# Fitting a minibinder to the strand edge and polar loop of Se109

Se109, from Alphabaculovirus, posed a mixed chemical problem. Its site combined a strand edge, with backbone groups available for hydrogen bonding, with aromatic side chains lying among charged ones. A binder had to cover the greasy surfaces while finding partners for any polar groups it shielded from water.

Target sequence: MFAFEHKLSGIFVTVYFDTQRFYFDYEDLTILIKYFGGKVCDKRKLQKLSKWKCLNLTKTLRLLRCYTKSYHVKKFIIDSICPVLINFKR

Starting minibinder, 91 residues: QSAEEIAREQMEKYQAQRERAGELLDEADLSDEQRDDLAEIRRLFRIAAKNGTLTEEQWERLFEIGFRMKPLFVAVAKEVGESGESAIELF

Structure prediction before any mutation:
């Protein structure tokens, strides 16, 4: 289990994993999106995703498309989180 | 520096983080429910380490504990990460 700090905001994104799979905490993602002023722009798709408390990478990227101003969160995930998880070996 | 040396240093760093997080959690003034949740999440991560994976039921249980215990786990991660690390392994 990892906690990733976004340094400018001080917000943590929790990631759960078992050596094969990892999942992003939905609530932490939405808190970080809102920090950047993100607003819902696709309520229908968001409702389908909001039933999941934890999201794999594909669903996380779909979540970001449901909000405006999500670019900085996408960069944090792709540039700061994914390299750690992909290179992690247990 | 070789790729093997980098990987070993990262493993040692994450091992030290887990040990420090464990000390903080053992010292915390936890309710009985929090102690039970902590024991269960520790058990789940031992299973993951042994088997390389969790079952869907084990994942659901891990998520439930993570959600209940998240304020405590984030507080521990903040303390472990005071030396400047942004990626903190708790379990």
């Amino acid at each position: 289990m990892f906690a990733f700090e976004h340094k400018l905001s001080g917000i943590f994104v929790t990631v759960y994993f078992d050596t094969q799979r990892f999942y992003f905490d939905y609530e932490d993602l939405t808190i970080l999106i809102k920090y950047f002023g993100g607003k819902v722009c696709d309520k229908r798709k968001l409702q389908k995703l909001s039933k999941w408390k934890c999201l794999n990478l594909t669903k996380t990227l779909r979540l970001l498309r449901c909000y405006t101003k999500s670019y900085h969160v996408k960069k944090f995930i792709i540039d700061s989180i994914c390299p750690v998880l992909i290179n992690f070996k247990r | 520096q070789s790729a093997e040396e980098i990987a070993r240093e990262q493993m040692e760093k994450y091992q030290a983080q887990r040990e420090r997080a464990g000390e903080l959690l053992d010292e915390a003034d936890l309710s009985d429910e929090q102690r039970d949740d902590l024991a269960e999440i520790r058990r789940l991560f031992r299973i993951a380490a042994k088997n390389g994976t969790l079952t869907e039921e084990q994942w659901e249980r891990l998520f439930e504990i993570g959600f209940r215990m998240k304020p405590l786990f984030v507080a521990v991660a903040k303390e472990v990460g005071e030396s400047g690390e942004s990626a903190i392994e708790l379990f």

The binder met this site with three helices, its loops and a C-terminal strand. All structures, and the effect of every swap, were inferred from computed predictions rather than measured. Each step applied one or more swaps to the template, meaning the best design up to that point.

## Around the target's D18 loop

Step 1, F45M+W59F+I88V, was predicted to weaken binding greatly. In the template, F45 on helix 2 touched the target's M1, and I88 paired its backbone with the target's A3. W59 on helix 3 nestled among target residues Y16, F17, D18, R21 and Y23. The variant could not be placed reliably. Losing tryptophan's broad ring and its hydrogen bond to D18 was a plausible cause, but the swaps could not be separated.

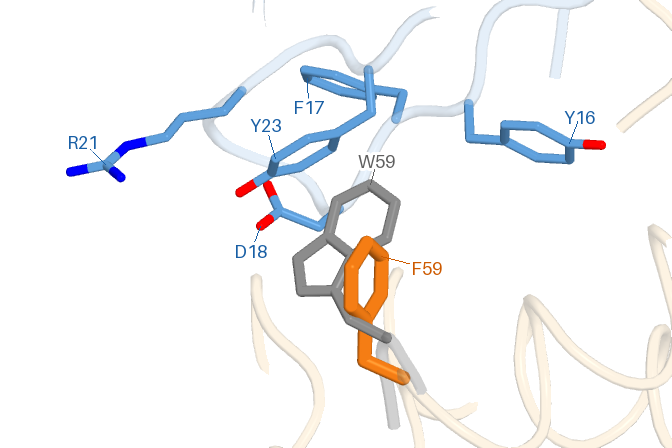
W59F is shown with the old side chain in gray, the new one in orange, and target residues Y16, F17, D18, R21 and Y23 in blue. Only one of the repeated predictions is pictured each time, with dashes for its possible hydrogen bonds; only those that persist from model to model count as bonds in the text.

With A48K in step 2, the modelled interaction became much weaker. Lysine on helix 2 still touched the target's D18, as alanine had, but the binder's T53 and L54 lost their hydrogen bonds to that aspartate, and F45 left the target's M1. Despite its complementary charge, the long side chain probably crowded a closely fitted spot.

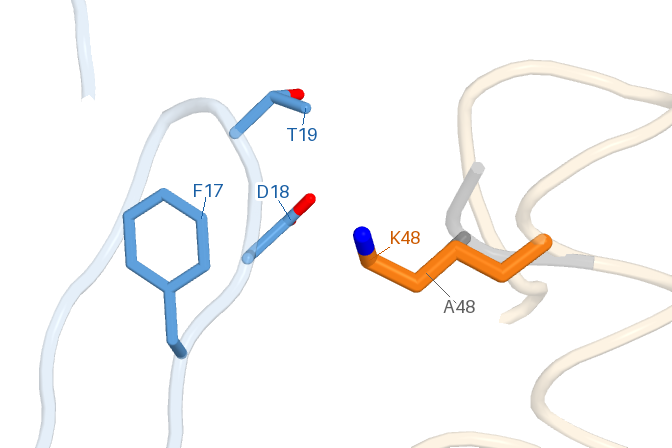
A48K is shown beside target residues F17, D18 and T19.

Step 3 made T53I and came out far behind in the prediction. This loop threonine had hydrogen-bonded to the target's D18. Isoleucine found no lasting contact, and the neighbouring binder residue L54 lost both its backbone bond and its packing with D18. Isoleucine kept threonine's branched shape but lacked its hydroxyl, which suggested that the polar group helped seat the loop.

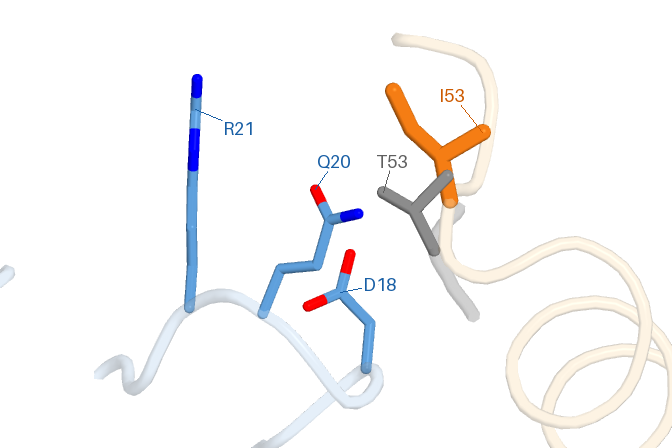
T53I is shown with target residues D18, Q20 and R21.

The modelled interface deteriorated sharply with T53N+E89F+F91Y in step 4. Asparagine, though polar, did not reproduce threonine's bond to the target's D18. On the binder's strand, F89 still lay against the target's F2 and F88 but could not keep glutamate's salt bridge to its R90, while Y91 retained only backbone pairing with the target's M1. The loop damage resembled step 3, although the strand swaps may also have contributed.

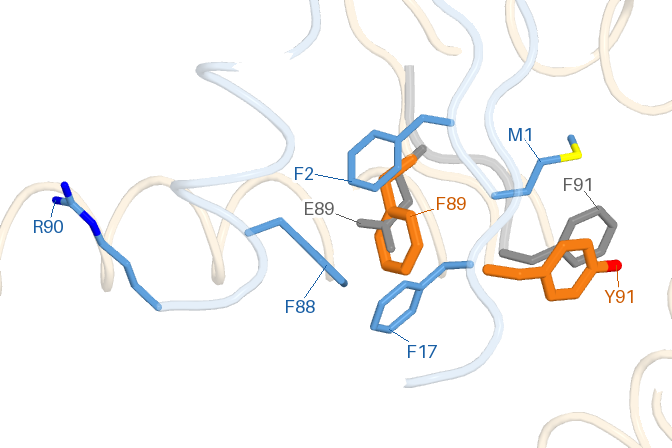
E89F and F91Y are shown among target residues M1, F2, F17, F88 and R90.

## Helix 3 and the approach to the strand edge

In step 5, the F67K variant was predicted to bind far more weakly. The phenylalanine on helix 3 had rested against the target's K53 and C54, and no dependable arrangement emerged for its replacement. Lysine presumably sacrificed hydrophobic packing while bringing a positive charge toward the target's K53.

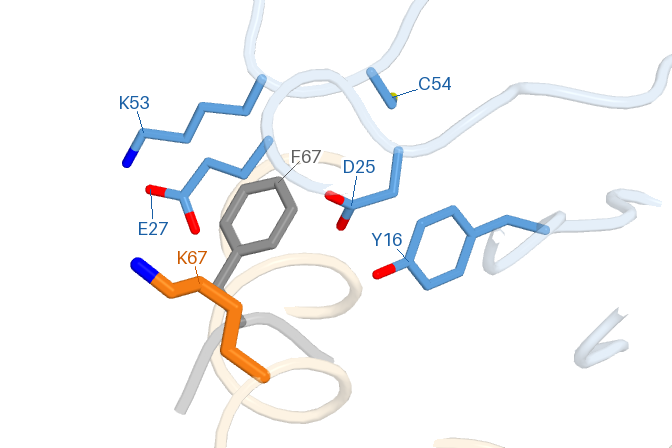
F67K is shown with target residues Y16, D25, E27, K53 and C54.

Step 6 combined Y14Q+G52K+S86N, and predicted binding fell steeply. Y14 on helix 1 had covered the target's F2 and F88, while the binder's loop residues G52 and S86 had made backbone hydrogen bonds to the target's T19 and E5, respectively. With separate regions changed and the resulting complex uncertain, no single swap could be blamed.

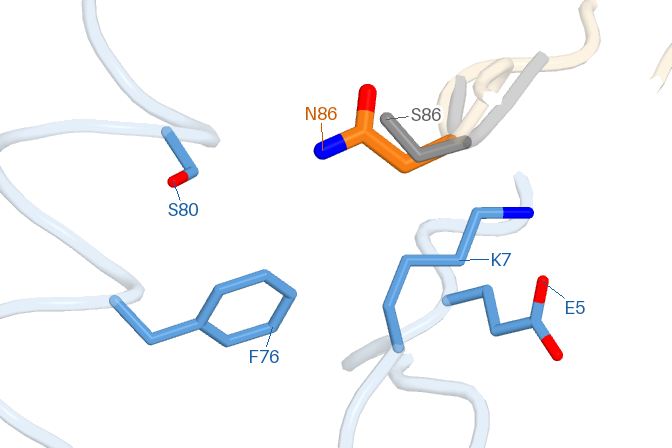
S86N is shown near target residues E5, K7, F76 and S80.

F73Y+E85L+L90N, in step 7, left the modelled interaction much weaker. The binder's F73 had touched the target's M1, its L90 had paired backbones with that same methionine, and its E85 had only grazed the target's E5 and K7. Adding polar groups around a greasy methionine may have been costly, but the variant's placement was too uncertain to tell.

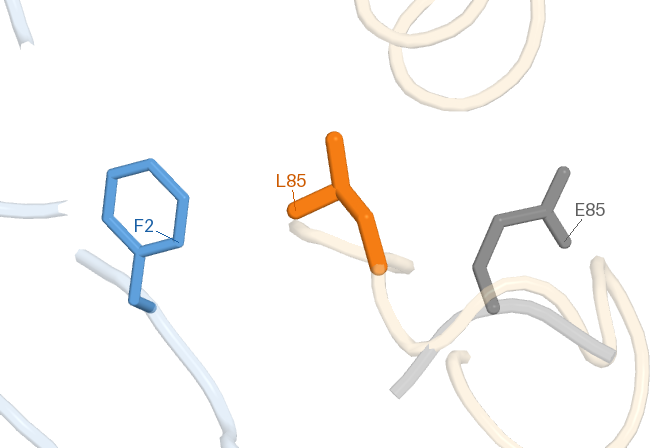
E85L is shown with the target's F2, with the variant laid onto the earlier design's pose.

Step 8 made W59M alone, which was predicted to weaken binding severely. Methionine kept contact with the target's F17 and D18 but no longer reached Y16, R21 or Y23. The hydrogen bonds from binder positions 59 and 54 to D18 also vanished. Hydrophobicity alone seemed insufficient here: tryptophan offered a wide, flat surface and an NH donor, a combination that the phenylalanine of step 1 also lacked.

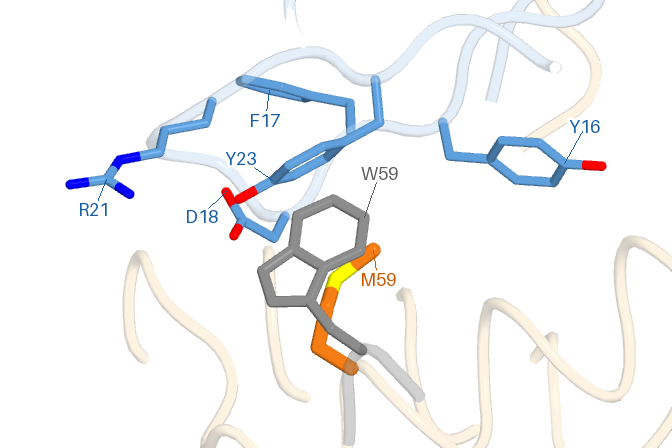
W59M is shown among target residues Y16, F17, D18, R21 and Y23.

The prediction put step 9, E85M+S86A+F91L, far behind the template. The binder's E85 and S86 had led into its strand beside the target's E5, and its terminal F91 had both packed and paired with the target's M1. Backbone bonds can in principle survive such swaps, so the old contacts did not settle the cause, and the new ones could not be established.

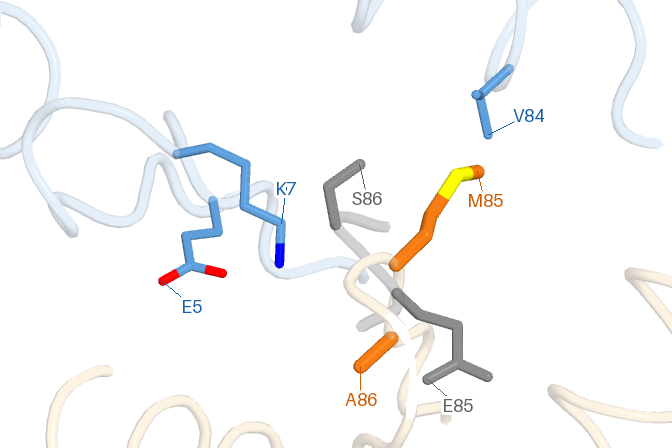
E85M and S86A are shown near target residues E5, K7 and V84, with the variant laid onto the earlier design's pose.

## Where the target's two ends meet

Step 10 introduced F45W, and the modelled interface deteriorated greatly. Phenylalanine had contacted the target's M1, whereas tryptophan merely brushed its F17. The binder's A48, G52 and T53 also lost contacts with the target's D18 and T19, despite some new packing from helix 3. The larger ring probably did not fit and displaced the nearby binder loop.

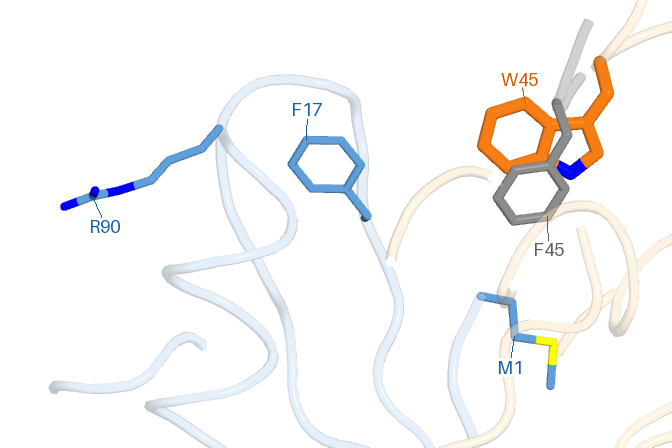
F45W is shown with target residues M1, F17 and R90.

Step 11 introduced E89R, and the design was predicted to bind more tightly. Arginine preserved the strand's packing against the target's F2 and F88 but gave up the salt bridge to its R90. On helix 1, M11 and Y14 gained contacts with the target's F88 and V84, while the D18 loop saw both gains and losses. Better seating of helix 1 may have outweighed the ion pair, since salt bridges exposed to water often contribute little. This design became the template.

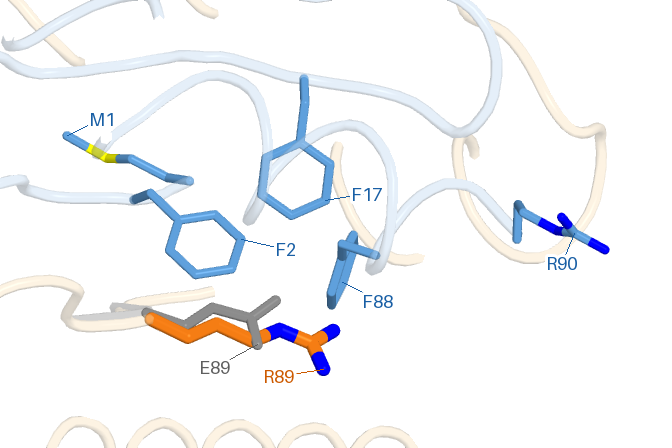
E89R is shown among target residues M1, F2, F17, F88 and R90.

With A7P+F73L+A87V in step 12, the modelled interaction got weaker. The binder's L73 still touched the target's M1, and V87 added the target's F2 to alanine's contacts with F4 and V84. However, the binder's F67 lost its hold on the target's K53 and C54. P7, like the alanine before it, made no stable contact, but proline may have distorted helix 1. Its share of the loss could not be isolated.

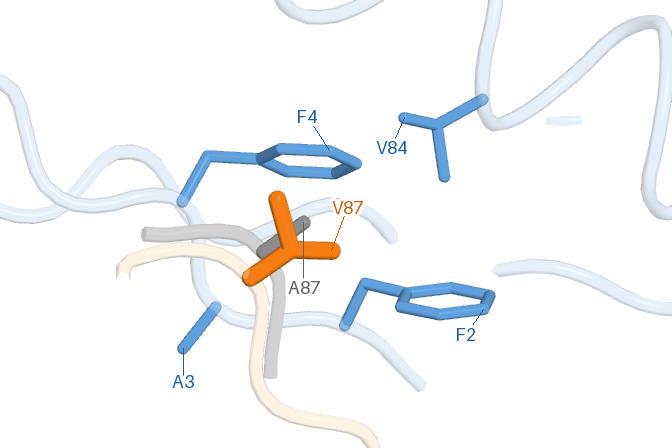
A87V is shown beside target residues F2, A3, F4 and V84.

## The rim and the aromatic patches

Step 13, G52L, left predicted binding about the same, and the template was retained. Leucine kept glycine's backbone hydrogen bonds to the target's T19 and added side-chain contact there. This loop position apparently did not require glycine, though extra packing against a small polar residue brought no evident benefit.

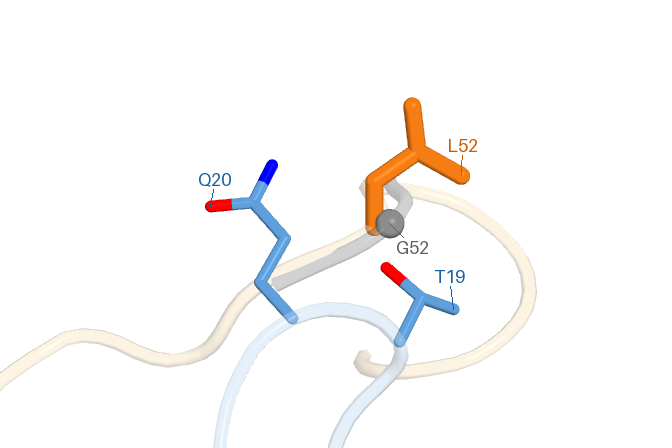
G52L is shown next to target residues T19 and Q20.

A7R+Y14L+V80I, in step 14, was predicted to strengthen binding. Where alanine had made no lasting contact, the binder's R7 lay against the target's N87 and R90 and hydrogen-bonded to their backbones, despite R90's like charge. The binder's Q10 also gained a bond to N87. L14 kept contact with the target's F2 but not V84, and I80, like valine, stayed out of steady contact. The new bonds from helix 1 offered a likely but unisolated explanation. All three swaps entered the template.

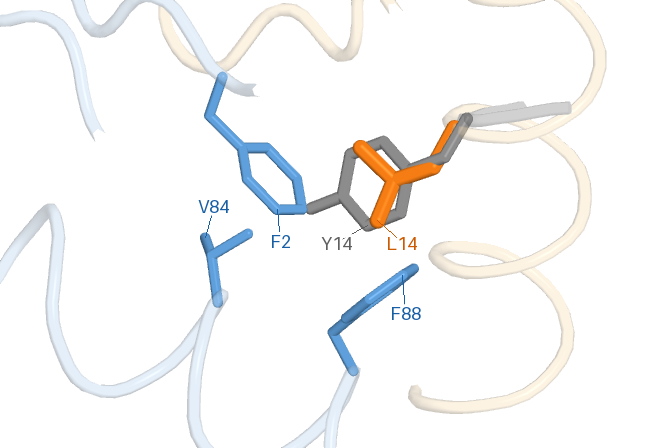
Y14L is shown with target residues F2, V84 and F88.

Step 15, E4K+F45M+F63L, came out roughly level in the prediction and was not carried forward. Binder position 4 remained off the interface. M45 kept the target's F17 but lost M1, while L63 kept the target's Y16 and C54 but lost Y23. Nonaromatic hydrophobic residues thus seemed adequate at both positions in this combination, which made F45M a less likely culprit in step 1.

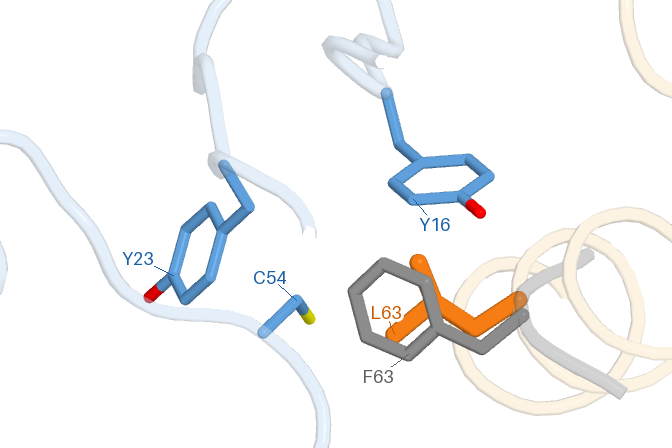
F63L is shown against target residues Y16, Y23 and C54.

For M11L+A87K+F91Y in step 16, the prediction was much weaker binding. The binder's M11 had touched the target's F88, its F91 had engaged M1, and its A87 had sat against F4 and V84. Pushing a charged lysine into that last, hydrophobic spot was a reasonable suspect, but there was no trustworthy complex to inspect and the other swaps could not be cleared.

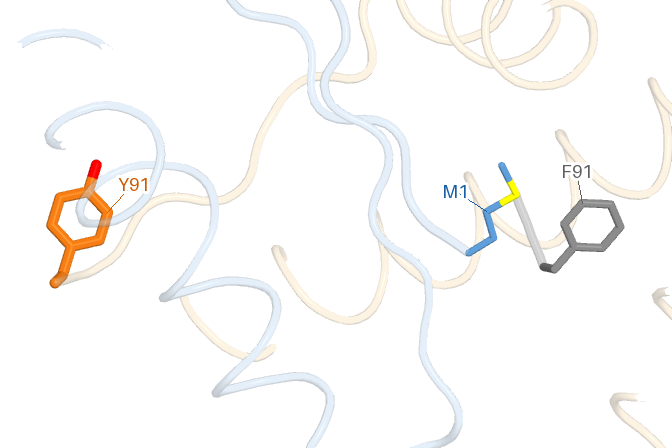
F91Y is shown by the target's M1, with the variant laid onto the earlier design's pose.

The modelled interaction was essentially unchanged by F45Y in step 17. Tyrosine preserved the packing against the target's M1 and F17 and added a hydrogen bond to M1's backbone. That bond may only have repaid the cost of stripping water from the hydroxyl. Unlike tryptophan, this single ring appeared to fit, but the template kept phenylalanine.

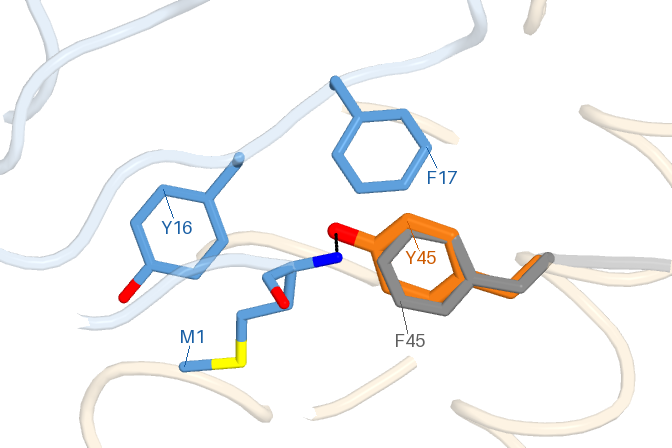
F45Y is shown with target residues M1, Y16 and F17.

Step 18 made G52S+G66Q+G81N, and the modelled interface deteriorated. On helix 3, where the glycines had scarcely reached the target, Q66 met its M1 and Y16, and N81 hydrogen-bonded to its E5. However, S52 lost the backbone bonds to the target's T19 and Q20, and the binder's A48 and L54 lost interactions with D18. Since leucine had been tolerated at position 52, glycine's removal alone was an unlikely explanation; added bulk on helix 3 may have shifted the binder.

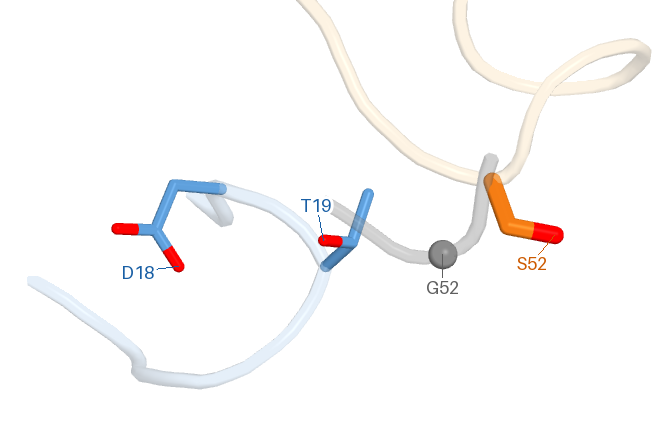
G52S is shown beside target residues D18 and T19.

## The whole interface

The best design was the template from step 14, which carried A7R+Y14L+V80I+E89R and was predicted to bind far more tightly than the starting minibinder.

Final sequence: QSAEEIRREQMEKLQAQRERAGELLDEADLSDEQRDDLAEIRRLFRIAAKNGTLTEEQWERLFEIGFRMKPLFVAVAKEIGESGESAIRLF

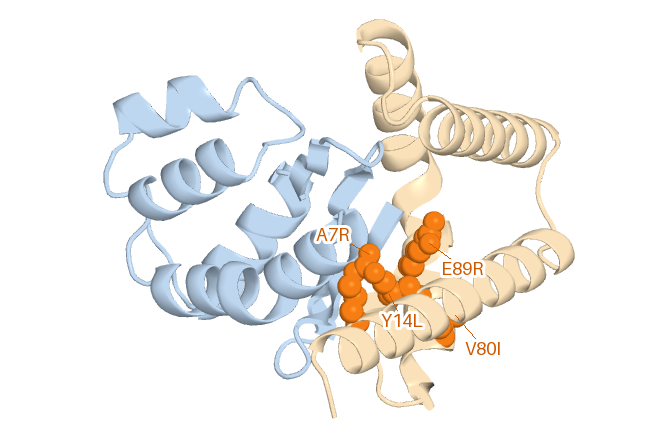
The final complex is shown with the target in pale blue, the binder in pale orange, and side chains that differ from the start as orange spheres.

Around the target's D18, the predictions favored a precise fit from the binder: a small residue at 48, threonine's hydroxyl at 53 and tryptophan at 59. Along helix 3, they favored phenylalanine over lysine at 67, and the best design kept K70 paired with the target's acidic D25, E27 and D28. Binder position 45 accepted phenylalanine, tyrosine or, in combination, methionine, while 52 and 63 showed room for leucine.

At the target's strand edge, the favored design paired the backbones of binder residues 86, 88, 90 and 91, with a small hydrophobic side chain at 87 and arginine in place of glutamate at 89. Helix 1 supplied hydrogen-bonding side chains at 7 and 10 and hydrophobic ones at 11 and 14, although their separate contributions remained unresolved.

The predictions most clearly disfavored lysine at binder positions 48 and 67, tryptophan at 45, and loss of the hydroxyl at 53 or the indole ring at 59. New contacts elsewhere did not make up for pulling the binder's loop out of its hydrogen bonds with the target's D18.